# Editing a minibinder against an Acidobacteriota outer membrane beta-barrel protein

The target was an outer membrane protein beta-barrel domain-containing protein from unclassified Acidobacteriota.

Target sequence: MNQKKAAGKSSLNQFGKLAFVILLFPAGLYAQKIPPTEIYGGFSDFRLKDCCQHVSLWGWQAGASSFIYKNLAATADFGTQYKNVGDYTYKQYEFLFGPQVNIRREGFTGFGHVLFGAMHFNCGGLPACLSNTGPMLGFGGGIDVPLLPTSSRVALRLPQIDWLATRLDGTWHADNLRVALGVVYKLGAR

Starting binder sequence: LSELLRLILRGTKRGDPVKAVAAAFYLLLVVAAVEDGDDEFVRFAERRADEFIRYVEREEREDN

The two are predicted to dock like this:
Amino acid sequence: MNQKKAAGKSSLNQFGKLAFVILLFPAGLYAQKIPPTEIYGGFSDFRLKDCCQHVSLWGWQAGASSFIYKNLAATADFGTQYKNVGDYTYKQYEFLFGPQVNIRREGFTGFGHVLFGAMHFNCGGLPACLSNTGPMLGFGGGIDVPLLPTSSRVALRLPQIDWLATRLDGTWHADNLRVALGVVYKLGAR
Amino acid sequence: LSELLRLILRGTKRGDPVKAVAAAFYLLLVVAAVEDGDDEFVRFAERRADEFIRYVEREEREDN
Repeated sequence: MNQKKAAGKSSLNQFGKLAFVILLFPAGLYAQKIPPTEIYGGFSDFRLKDCCQHVSLWGWQAGASSFIYKNLAATADFGTQYKNVGDYTYKQYEFLFGPQVNIRREGFTGFGHVLFGAMHFNCGGLPACLSNTGPMLGFGGGIDVPLLPTSSRVALRLPQIDWLATRLDGTWHADNLRVALGVVYKLGAR
Repeated sequence: LSELLRLILRGTKRGDPVKAVAAAFYLLLVVAAVEDGDDEFVRFAERRADEFIRYVEREEREDN
């Protein structure tokens, strides 16, 4: 019925500390010639495929890639997707990190990455479903197309596709495909 | 290179995601080296990929 927004003070303090650390990190690096960095955000669709059936979840995805050696980057990626099933809402979260390579060409940039991390899902009370957290790994890539031919600061990510696997209760669930569309914003070195 | 792609596809299809991701990592390493145009890095990356391929092939023979 009515869901109360329980914004506990300890939860706000945790997010405040994390946001503060994240904001301070780039500022310090700007004073010291930071590496080229790309920030991405967009729409996300996560497709679960179980033995006999598949389910599509919709949501958002964001990430950052910092190029530490030429075309090689360290990438952090966050995704969240949801689906309403009757009166229940299933929510899923992915927290991933790993190496990325950009393949730069005239008119577009392809990229590939390998990602490791964790996923969490919340069943929202759905019967026969227990919320859980497990490791996640996978690989993927996509294509970034410059928004303007004369500008390299903004690109459209069309698409990003990730093949993701997670281990829950001793069993790998590897039939997962995550697709994203969005915008890439480029920061740092020329 | 084609051997890494075969391992990736087999791993995703057969539910062996650790091997698939490992193969994808070595493919990514080779691609990075080629895109950077660093011949020594290319040789290094190819040696590491070949070692992984041989490891997987040996493991599969022992399972038979």

All structures and outcomes here were predicted by computation, and none was measured in an experiment.

## Step 1: I8K and L28H

With I8K and L28H, predicted binding got far worse than for the starting design, which remained the baseline. Binder I8, on helix 1, had rested on target F139, and binder L28, on helix 2, on target P99, V101, G112 and H113. The variant could not be placed reliably. Charged or polar side chains probably suited this largely nonpolar surface poorly, though neither edit was tested alone.

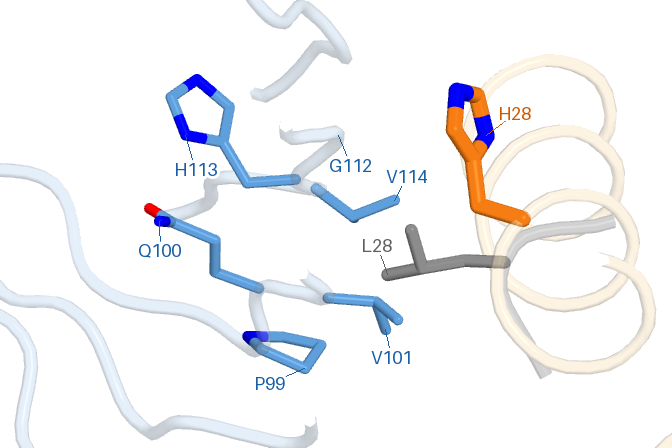
L28H beside target P99, V101, G112 and H113, with the old side chain gray, the new one orange and target residues blue. The close-ups each come from a single predicted structure, whose polar contacts are dashed; only those that persist from model to model count as bonds in the text.

## Step 2: D36S

Carrying D36S, the binder was severely impaired in modelled binding, and the edit was dropped. Binder D36, on helix 2, had touched target K70 and hydrogen bonded to target N71, including its backbone. Serine removed the charge and shortened the side chain, but no dependable pose emerged to show what mattered.

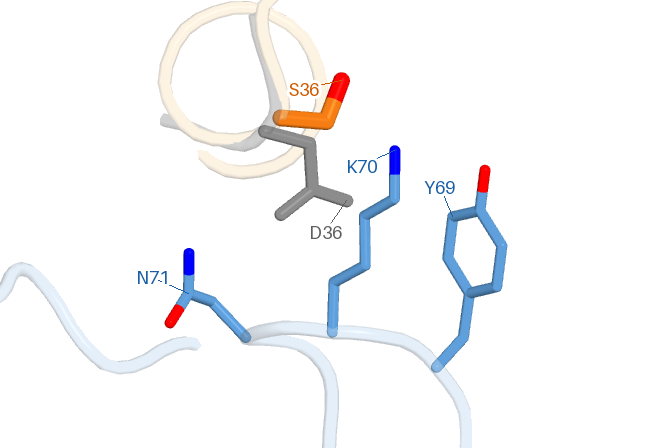
D36S laid onto the earlier design's pose, near target Y69, K70 and N71.

## Step 3: E35S

The consequence of E35S was a large fall in predicted binding, so the baseline stood. Binder E35, on helix 2, had lain against target N71 and I103, hydrogen bonded to the R104 backbone and formed a salt bridge with R105. The variant's placement was uncertain. Serine presumably lacked the reach and charge to replace glutamate.

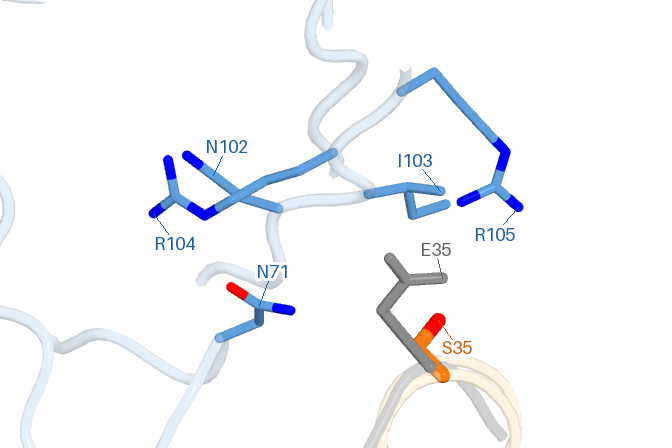
E35S with target N71, I103, R104 and R105.

## Step 4: D36E

For D36E, predicted affinity came out about flat, and the edit was not kept. Binder E36 retained the contact with target K70 and the hydrogen bond to the N71 backbone. It lost the other bond to N71 but reached target Y69, a trade that may have evened out.

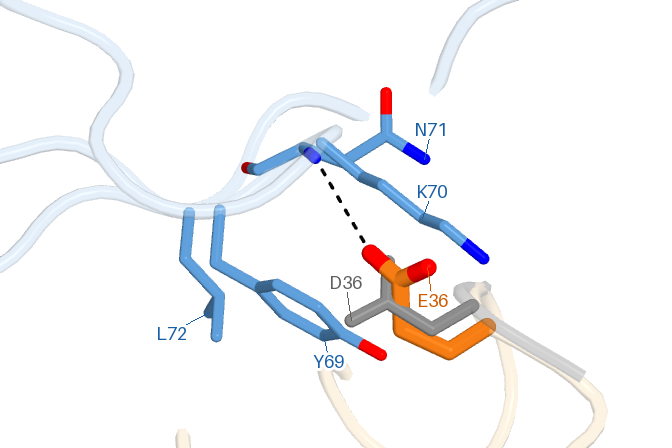
D36E with target Y69, K70, N71 and L72.

## Step 5: D36A

Variant D36A behaved as an improved binder in the prediction and became the baseline. Binder A36 still touched target K70 and now hydrogen bonded to it through its own backbone. The bonds to target N71 disappeared, as did the one from binder E35 to the target R104 backbone, so these appeared dispensable. Alanine favors helices more than serine does and costs less to shield from water, which might explain why two small residues fared so differently.

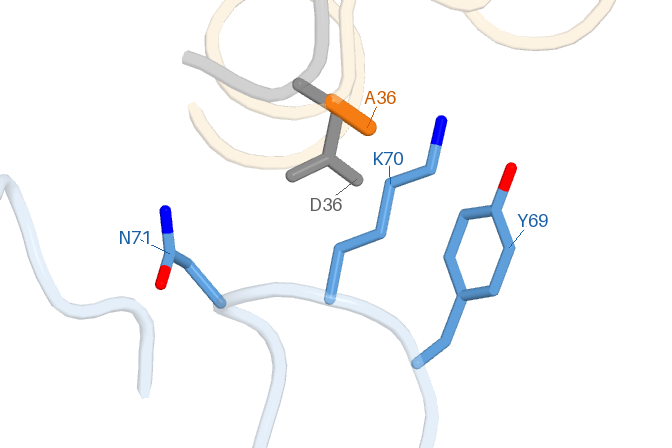
D36A with target Y69, K70 and N71.

## Step 6: I8Y and V21Q

When it came to I8Y and V21Q, computed binding got worse, and both were discarded. Binder Y8 kept target F139 and added W163. On helix 2, binder V21 had sat on target L137 and G138, whereas Q21 met V114 and L137 and hydrogen bonded to the L115 and G138 backbones. Binder T12 lost target F139. Burying a polar amide may have cost more than its bonds returned, or tyrosine may have crowded its neighbor.

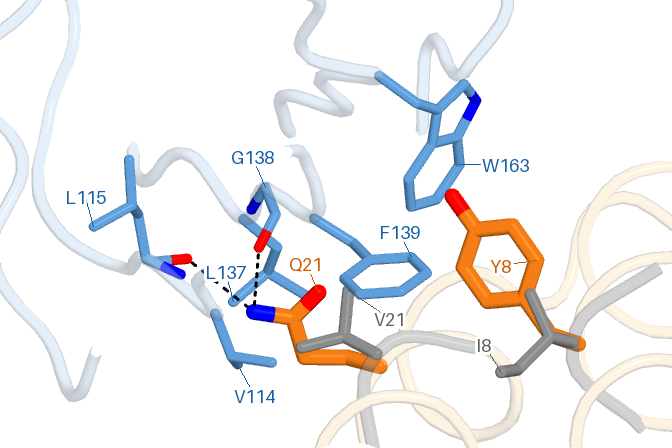
V21Q and I8Y with target V114, L115, L137, G138, F139 and W163.

## Step 7: T12I and E46R

Carrying T12I and E46R, the binder was improved in predicted binding, and both joined the baseline. On helix 1, binder I12 lay against target F139 and W163, as threonine had. Position 46, on helix 3, made no lasting target contact in either form. A fully nonpolar side chain plausibly suited the two aromatic rings better, but the credit could not be assigned to either edit.

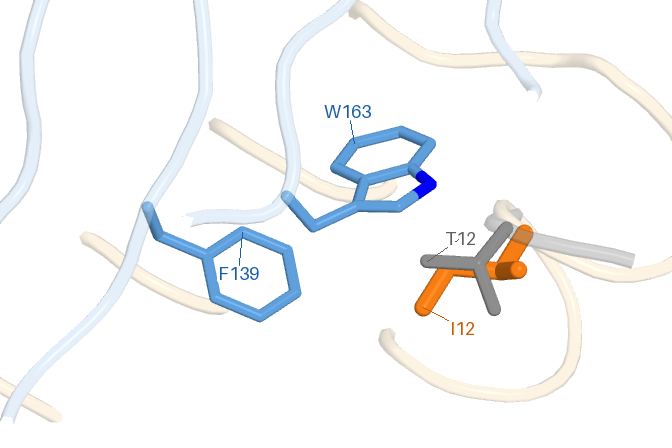
T12I with target F139 and W163.

## Step 8: L5E

The effect of L5E was that modelled binding improved, and the edit was carried forward. Neither leucine nor glutamate at this helix 1 position engaged the target consistently, so the contacts did not explain the gain.

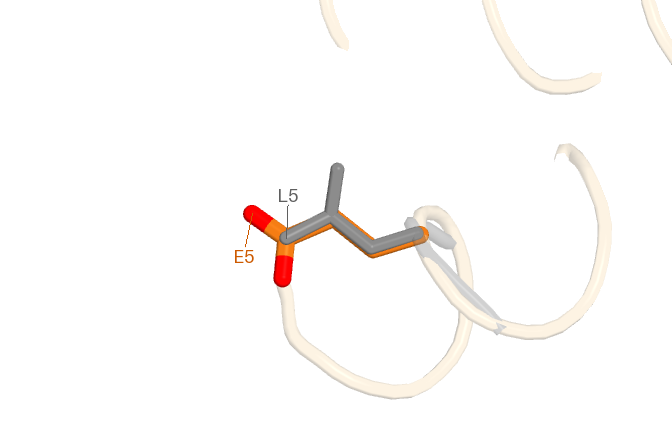
L5E, with no target residue close enough to draw.

## Step 9: S2E and V34R

For S2E and V34R, predicted affinity went down, leaving the baseline as it was. Binder positions 2, on helix 1, and 34, on helix 2, had no persistent target contact before or after. The contacts offered no reason for the loss.

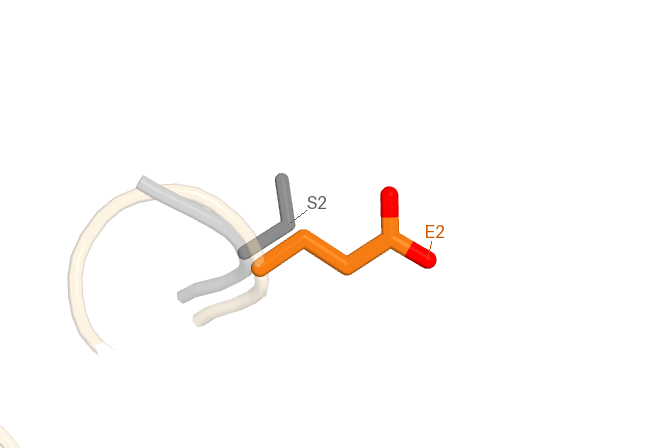
S2E, with no target residue within drawing distance.

## Step 10: Y26H

Variant Y26H behaved as roughly equivalent to the baseline in predicted binding and was not adopted. Although on helix 2, which supplied most of the interface, neither ring held a stable contact with the target.

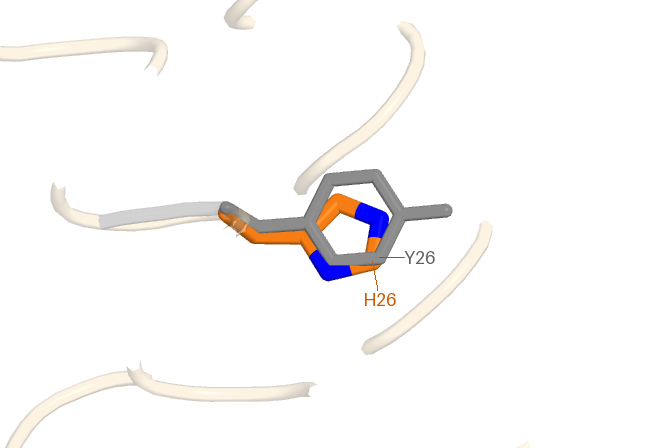
Y26H, with no target residue near enough to show.

## Step 11: V21I and A36L

With V21I and A36L, expected binding got far worse, and neither was kept. Binder V21 had fitted against target L137 and G138, and binder A36 against target K70, but the variant found no reliable pose. Both edits added bulk, which may have disturbed the fit at either site. Size alone seemed an incomplete explanation at position 36, where glutamate had been tolerated.

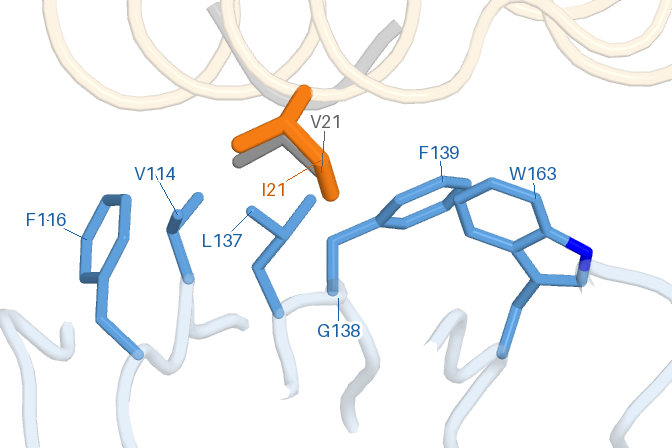
V21I with target V114, F116, L137, G138, F139 and W163.

## Step 12: F25V and F41L

Carrying F25V and F41L, the binder was greatly impaired in computed binding, and the pair was set aside. On helix 2, binder F25 had covered target P99, while V25 met V114 instead. On helix 3, binder F41 had leaned on target Y69, which L41 only grazed. Binder L28 also lost target V114. One or both aromatic rings probably supplied reach that the smaller side chains lacked.

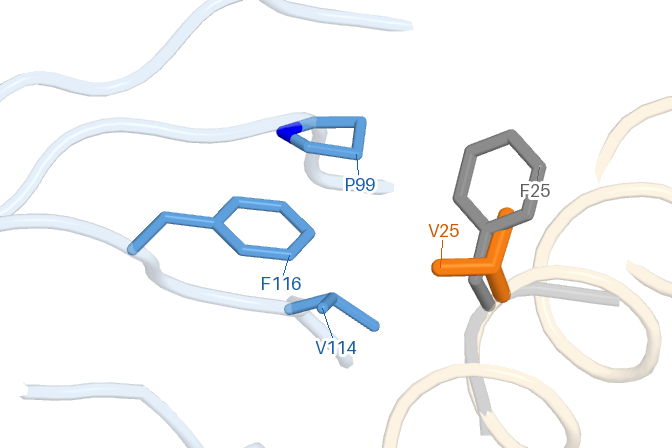
F25V with target P99, V114 and F116.

## Step 13: A32T

The consequence of A32T was much weaker predicted binding, so alanine stayed. Binder A32, on helix 2, had nestled against target V101, whereas T32 touched target L72. Binder V31 gained target V101, but binder L28 lost target G112 and V114, and binder A36 lost its packing against target K70. The branched, polar threonine seemed to shift the helix out of a close fit.

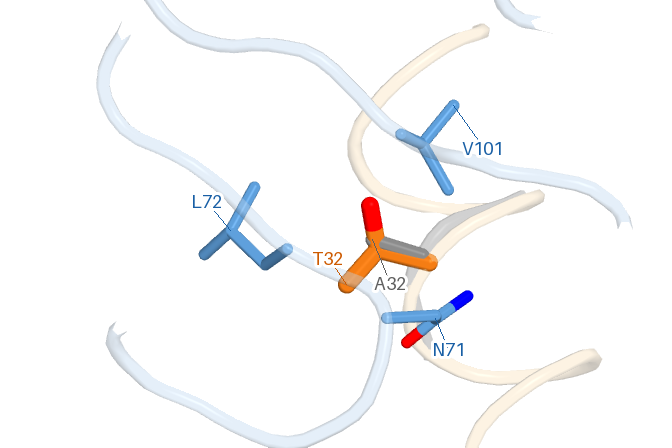
A32T with target N71, L72 and V101.

## Step 14: L28Y

For L28Y, predicted affinity went sharply down, and the edit was rejected. Binder L28 had spanned target P99, V101, G112, H113 and V114, and with tyrosine no trustworthy pose remained. The space over the glycine likely suited leucine better than a rigid ring with a polar group, a reading also consistent with the earlier variant containing L28H.

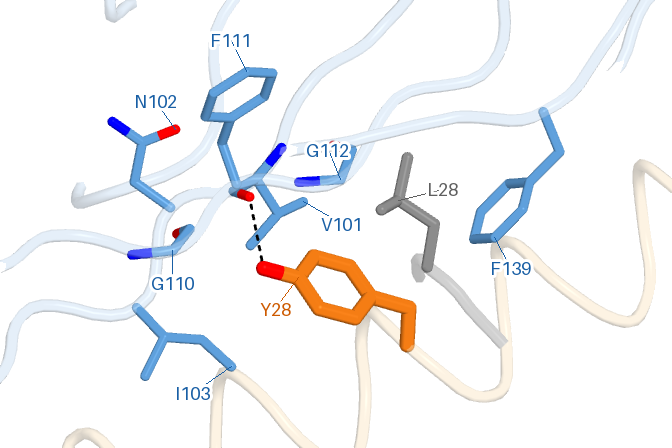
L28Y with target V101, I103, G110, G112 and F139.

## Step 15: V42E

Variant V42E behaved much like the baseline in modelled binding and was not retained. This helix 3 position had no sustained target contact with either residue, which may be why the added charge mattered little.

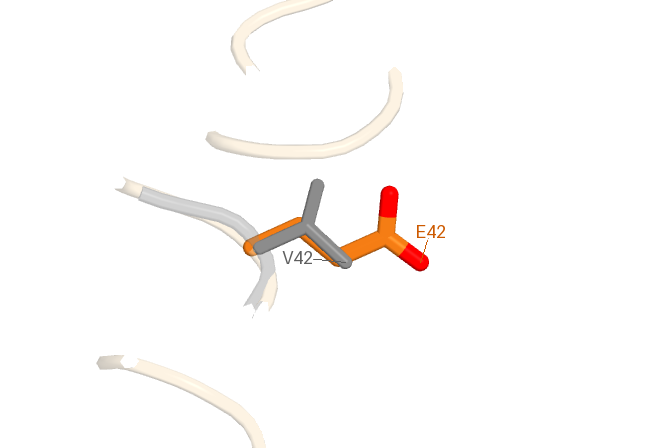
V42E, with no target residue close enough to draw.

## Step 16: R54E

With R54E, predicted binding stayed about where it was, and the baseline was unchanged. The edit reversed a charge on helix 3, but neither side chain had a regular partner on the target.

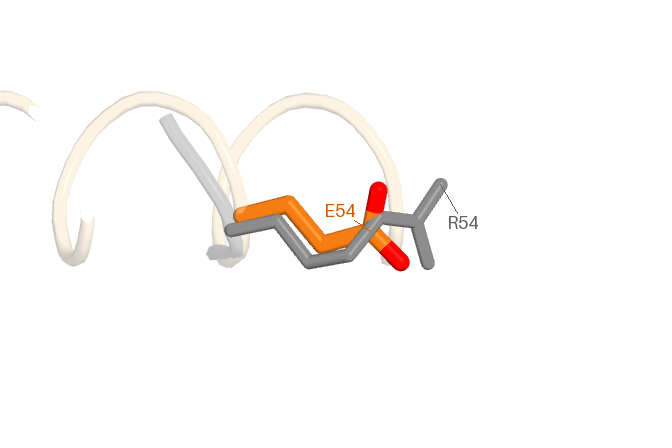
R54E, with no target residue near enough to show.

## The final design: L5E, T12I, D36A and E46R

The best design was the baseline reached in step 8, which was predicted to bind far better than the start and had a confidently modelled interface.

Final binder sequence: LSELERLILRGIKRGDPVKAVAAAFYLLLVVAAVEAGDDEFVRFARRRADEFIRYVEREEREDN

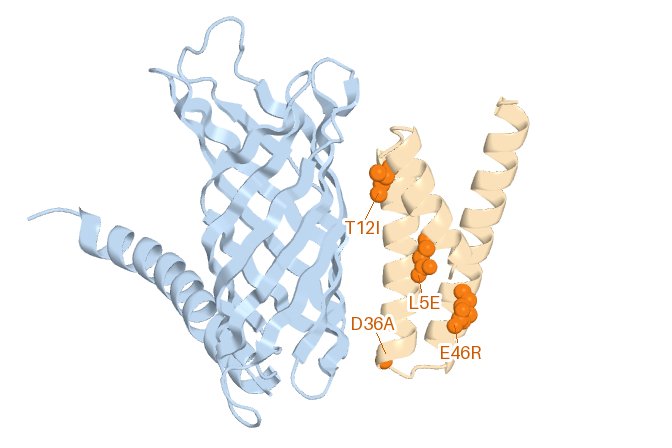
The whole final complex, with the target pale blue, the binder pale orange and side chains that differ from the start as orange spheres.

## What the predictions favored

The predictions favored a nonpolar binder face laid across the target's strands. At its center, binder L28 covered the patch around target G112, with small A32 against target V101 and V31 against target I103. Binder I8, I12 and A24 met target F139, binder V21 met target L137 and G138, and binder P17, V18 and A20 lay on the patch formed by target W163, A165 and W172. Aromatic F25 and F41 reached target P99 and Y69, although they were only tested together.

Among polar contacts, the favored design kept binder E35 paired with target R105 and had a hydrogen bond from binder loop residue D38 to target Y69. Alanine was the best residue tried at binder position 36, beside target K70.

The single edits to avoid were serine at 35 or 36, threonine at 32 and tyrosine at 28. Paired edits argued, less specifically, against polar or larger residues at 8 and 21, leucine at 36 and smaller residues at 25 and 41. Edits outside the contact face raised, lowered or preserved predicted binding, so they could not be assumed neutral.